Side-chain swaps in an antibody Fv against a fimbrial protein

The starting design was an antibody Fv modelled against a fimbrial protein from Enterobacteriaceae, with its heavy chain on surface loops and its light chain reaching the neighboring strands.

Target: MKKSILASVIALGMVSGLAQAAGNEVQFVGSVVATTCDLEASGTGSDAGLVKNIIELGQTKINTPGKEVTFAFKPVNNAQNQQNQQNCEQLAGSNSKVVLTWNSNAFDGQNGLGAISGAASDAFVTVQALNADTNNNVVMLTSGDSQEFAAAKLASDGLQYKAQLVGKTQPGDFQTASKFTVHYK

Starting design: VH: QVQLVQSGAEVKKPGASVKLSCKASGYGLTKVQAHWVRQAPGQSLEWLGWIRPQSNKTQYSQKFQDRVTITRDTSARTSYMELSSLRSGDTAVYFCARPLLQPGSNYFAYWGKGTLVTVSS VL: DIQMTQSPDSLAVSLGERATINCKSSQSLFFGYNKKDQLAWYQQKPGQPPKVLIYWASTRASGVPDRFSASGSGTDFTLTISSLQAADVAVYYCHQTLSSPGTFGQGTKVEIK

Antibody residues carry the prefix H: or L: and are numbered sequentially along each chain; target residues have no prefix. The heavy CDRs covered the target's loops around Asn105 to Ala115 and Leu141 to Ser143. CDR-L1 lay against strand residues Phe124, Thr126 and Val166 and reached Asn63, while CDR-L3 met Lys168. All structures and binding effects here were computed, not measured in a laboratory. Each candidate was built from and compared with the reference, the best design up to that point.

H:Gln33Lys changed a CDR-H1 residue that touched Gln110 and hydrogen-bonded to the backbone of Asp108. The candidate ranked better and became the reference. The lysine rested against Asp108 without that bond, and some contacts elsewhere dropped away. A positive charge beside the acidic residue may have outweighed those losses.

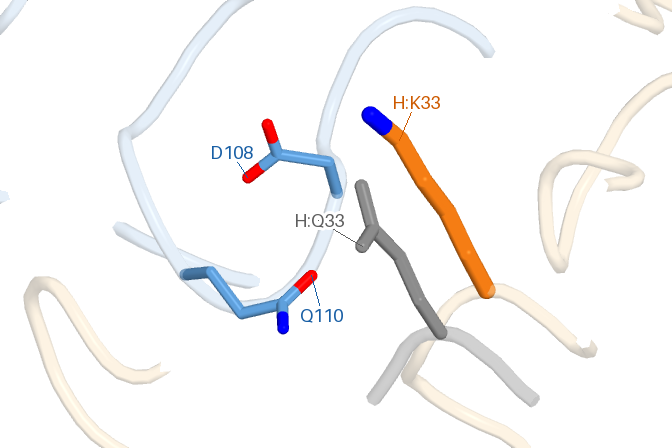
H:Gln33Lys with Asp108 and Gln110, showing the old side chain in gray, the new one in orange and target residues in blue. The close-ups each come from a single predicted structure, whose polar contacts are dashed; the discussion ignores those that don't recur across predictions.

H:Gln102Ser shortened a CDR-H3 residue that shared a backbone-to-backbone hydrogen bond with Gly109. The ranking was about the same, and the reference stayed. Serine kept the bond, which needs no particular side chain.

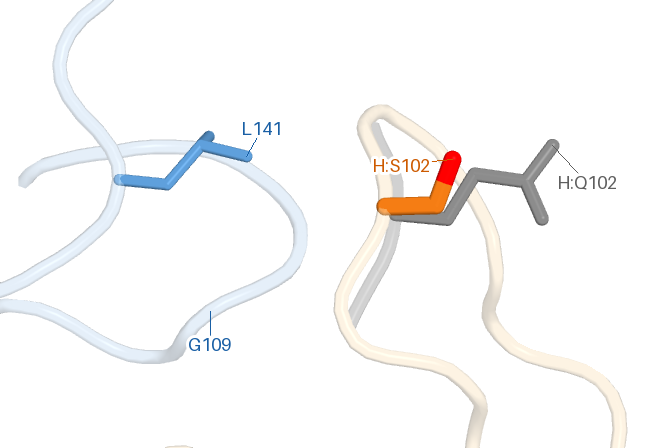
H:Gln102Ser with Gly109 and Leu141.

H:Gln102Arg put a long, positive side chain at the same Gly109 contact. This candidate drew level with the reference and was not kept. The backbone bond persisted, and the arginine found no additional partner.

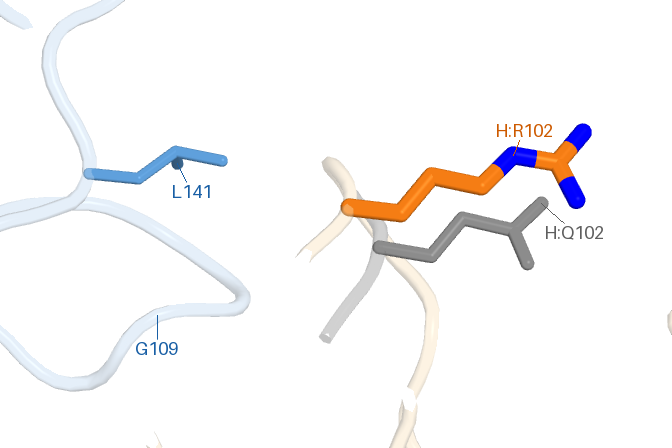
H:Gln102Arg with Gly109 and Leu141.

L:Phe31Tyr added a hydroxyl to the CDR-L1 ring lying against Phe124, Val166 and Lys168. It underperformed badly in silico. The complex could no longer be modelled with confidence, so any explanation is tentative, but this largely hydrophobic patch may have offered the hydroxyl neither room nor a partner.

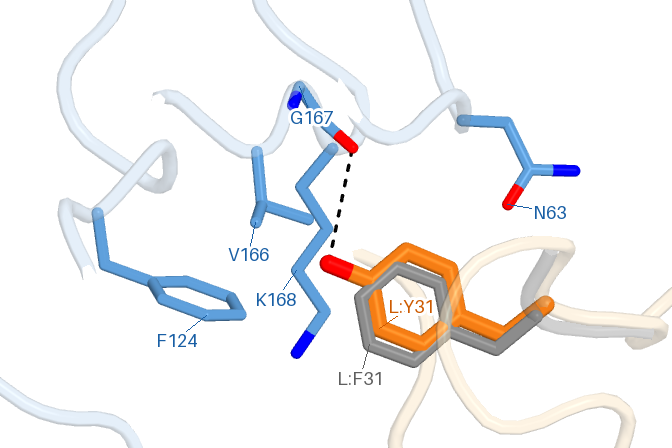
L:Phe31Tyr with Asn63, Phe124, Val166, Gly167 and Lys168.

H:Arg52Pro replaced a CDR-H2 arginine that touched Ala106 and hydrogen-bonded to the backbone of Ala115. The candidate was predicted to bind more weakly. Proline made no consistent target contact, and although H:Lys57 now touched Ala115 and L:Phe31 touched Asn63, neither apparently made up for the arginine's reach and hydrogen bond.

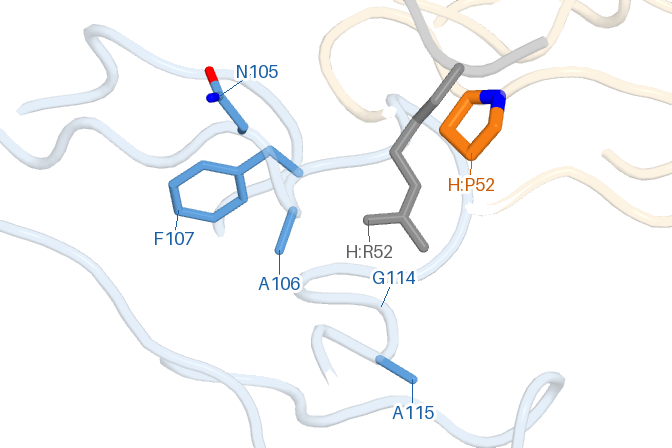
H:Arg52Pro with Asn105, Ala106, Phe107, Gly114 and Ala115.

H:Ser105Trp enlarged a CDR-H3 residue that only grazed Gln110. The ranking hardly moved, and the swap was set aside. H:Asn106 gained contact with Gln110 and L:Thr97 a backbone hydrogen bond to Lys168, but the tryptophan itself stayed at the margin, where its bulk probably had little to bury.

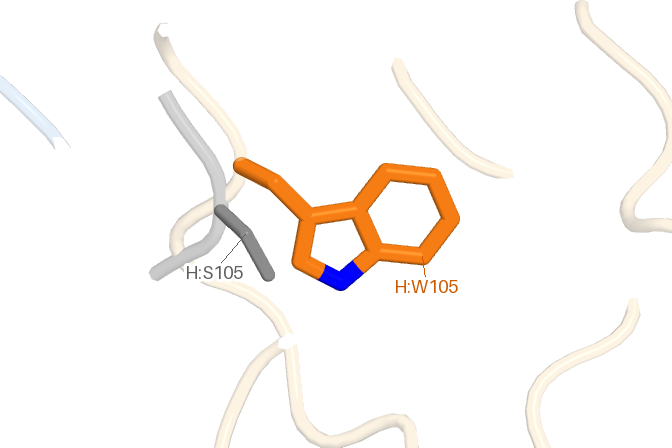
H:Ser105Trp, with no target residue near enough to be drawn.

H:Gly104Leu gave a side chain to a CDR-H3 position whose backbone bonded to that of Gln110. It outperformed the reference in silico and took its place. Leucine preserved the bond and settled against Asn111, while L:Tyr33 gained contact with Pro65. The side chain likely filled space that glycine had left empty.

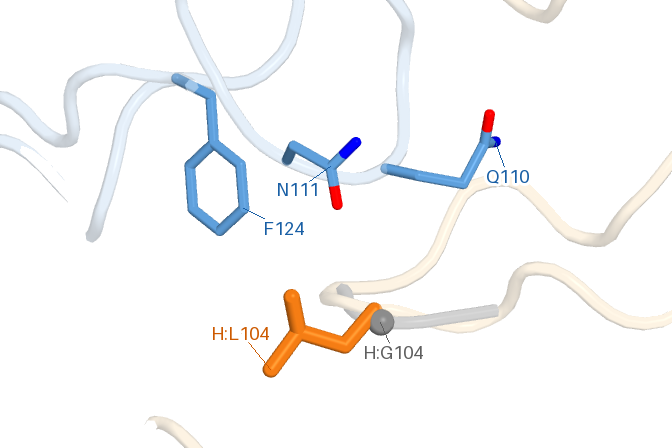
H:Gly104Leu with Gln110, Asn111 and Phe124.

H:Gln102Asn trimmed the glutamine, which now only brushed Gly109, Gln110 and Leu141. The candidate ranked worse. Asparagine brushed the same residues, so the contacts did not explain the drop, and shortening alone was an unlikely cause given the earlier serine result.

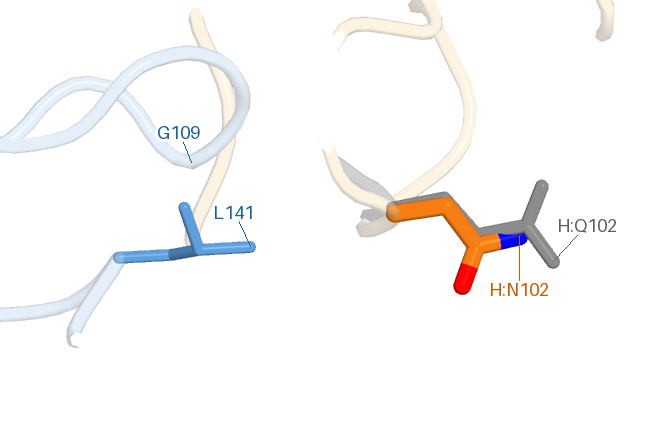
H:Gln102Asn with Gly109 and Leu141.

H:Lys31Pro altered the CDR-H1 residue resting on Thr142. Predicted binding was weaker. Proline still touched Thr142, so the cost may have come from constraining the loop's backbone or removing the charge.

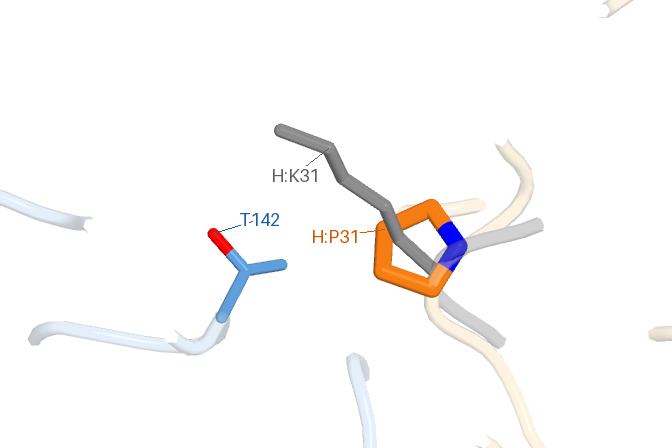
H:Lys31Pro with Thr142.

H:Ser55Arg replaced a small CDR-H2 residue sitting against Asn105. It ranked far worse, and the antibody could not be placed reliably on the target. One possibility is that arginine was too large for so close an approach.

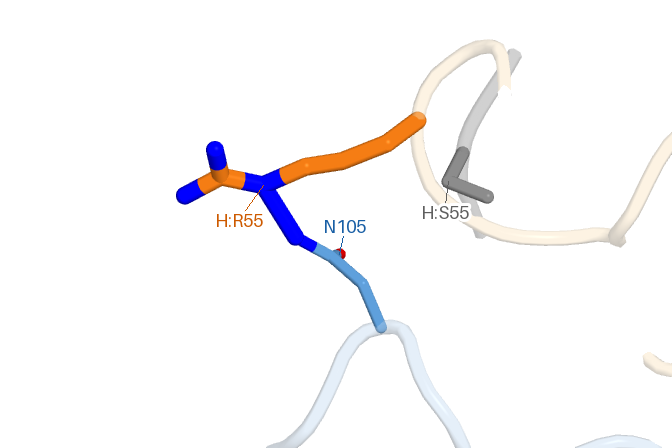
H:Ser55Arg with Asn105.

L:Phe30Asp changed a CDR-L1 residue that met Asn63 through a backbone hydrogen bond. The candidate underperformed in silico. That bond survived, H:Gln54 reached Asn105 and L:Leu98 gained a backbone bond to Lys168, but L:Tyr33 lost Pro65. The aromatic ring may have helped hold CDR-L1 in shape.

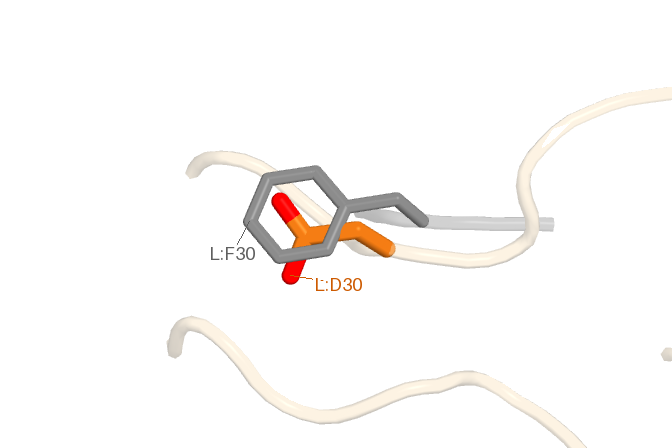
L:Phe30Asp, with no target residue within drawing range.

L:Leu98Arg introduced a positive charge in CDR-L3, where leucine lightly touched Lys168 and Thr169. The candidate was predicted to bind much more weakly, and its position on the target became uncertain.

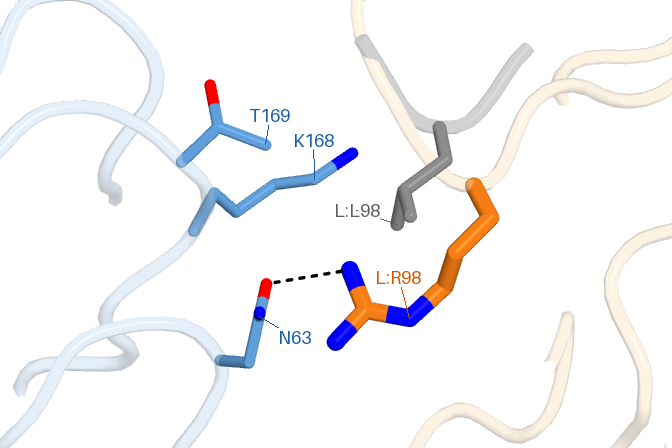
L:Leu98Arg with Asn63, Lys168 and Thr169.

L:Leu98Asp placed the opposite charge at that light contact with Lys168 and Thr169. It too ranked far worse and gave no dependable model of the complex. Repulsion from Lys168 could not account for both results. More plausibly, the site tolerated charge poorly, or the leucine supported the surrounding loops.

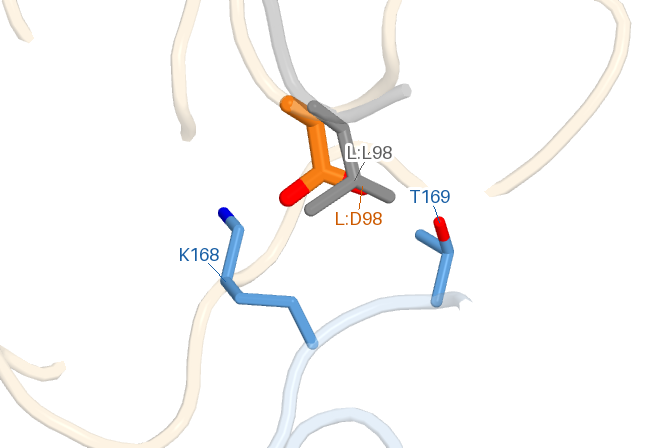
L:Leu98Asp with Lys168 and Thr169.

H:Gln54Tyr put an aromatic ring in CDR-H2, where glutamine touched Ser143. Predicted to bind more tightly, this candidate became the reference. Tyrosine kept Ser143 and added Asn105, Phe107 and Thr142, while H:Pro53 gained contact with Asp108. The broad ring probably helped by bridging neighboring target loops.

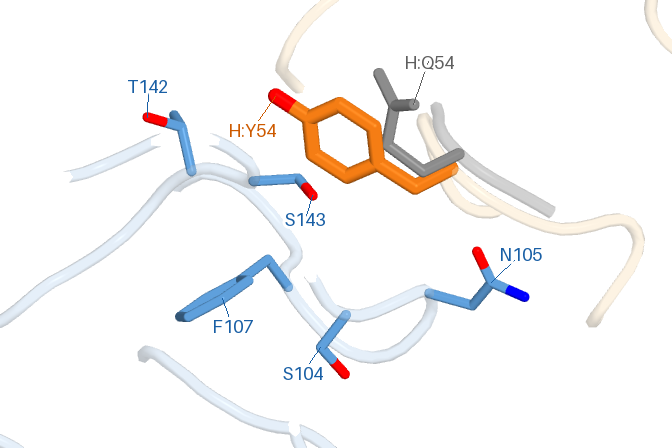
H:Gln54Tyr with Ser104, Asn105, Phe107, Thr142 and Ser143.

L:Ser99Asn enlarged a CDR-L3 residue in glancing contact with Thr169. It underperformed by a wide margin in silico. Yet asparagine met Thr169 more fully, L:Tyr33 gained Thr126, and L:Leu98 formed a backbone bond to Lys168. These added contacts left the decline unexplained.

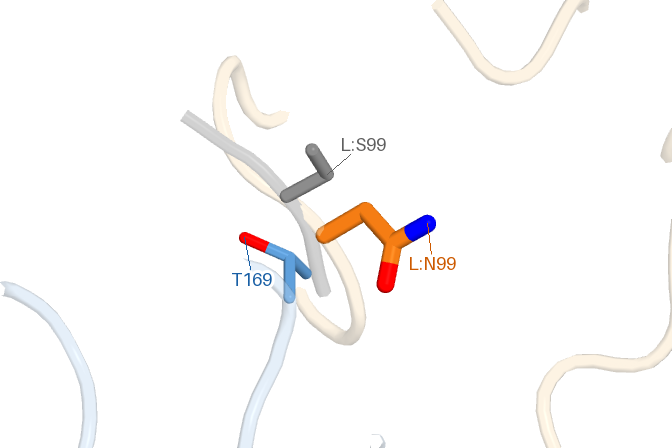
L:Ser99Asn with Thr169.

H:Gln102Ser was tried again on the updated reference, where glutamine skimmed Gly109, Gln110 and Leu141. The candidate ranked about the same and was not adopted. Serine made the backbone bond with Gly109, again suggesting that the glutamine side chain contributed little.

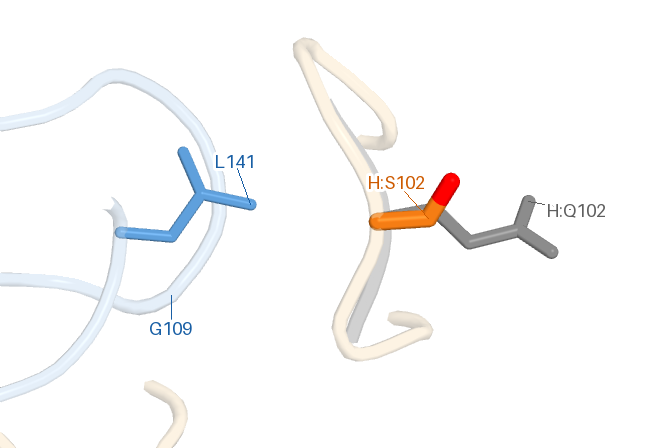
H:Gln102Ser in the updated reference, with Gly109 and Leu141.

The best design overall carried H:Gln33Lys/H:Gln54Tyr/H:Gly104Leu. It ranked far better than the start and had a confidently modelled interface, in which H:Leu104 also reached Phe124.

Final design: VH: QVQLVQSGAEVKKPGASVKLSCKASGYGLTKVKAHWVRQAPGQSLEWLGWIRPYSNKTQYSQKFQDRVTITRDTSARTSYMELSSLRSGDTAVYFCARPLLQPLSNYFAYWGKGTLVTVSS VL: DIQMTQSPDSLAVSLGERATINCKSSQSLFFGYNKKDQLAWYQQKPGQPPKVLIYWASTRASGVPDRFSASGSGTDFTLTISSLQAADVAVYYCHQTLSSPGTFGQGTKVEIK

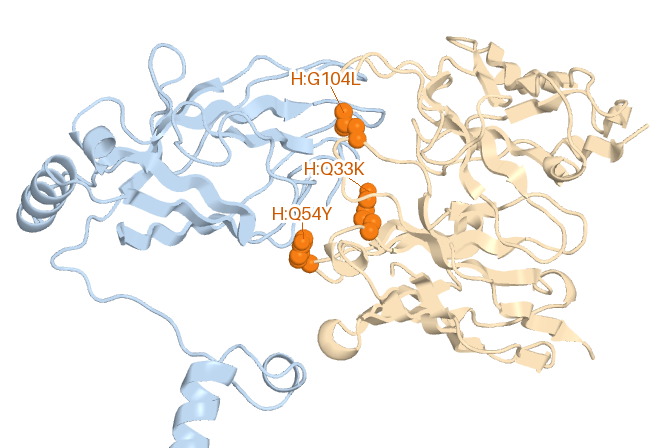
The whole final complex, with the target in pale blue, the antibody in pale orange and the side chains that differ from the start as orange spheres.

For this target, the predictions favored a heavy chain that fitted closely against the loops: a positive lysine at H:33 beside Asp108, an aromatic tyrosine at H:54 spanning Phe107 and Thr142, and a hydrophobic leucine at H:104 against Asn111 and Phe124. They also favored keeping H:Arg52 for its bond to the Ala115 backbone, H:Lys31 on Thr142 and a small serine at H:55 by Asn105. On the light chain, they supported retaining L:Phe31 on the Phe124 and Val166 patch, along with L:Phe30, L:Leu98 and L:Ser99.

The predictions disfavored proline at H:31 or H:52, arginine at H:55, aspartate at L:30, a ring hydroxyl at L:31, either charge at L:98, and asparagine at L:99 or H:102. Serine or arginine at H:102 and tryptophan at H:105 were tolerated but brought no clear gain.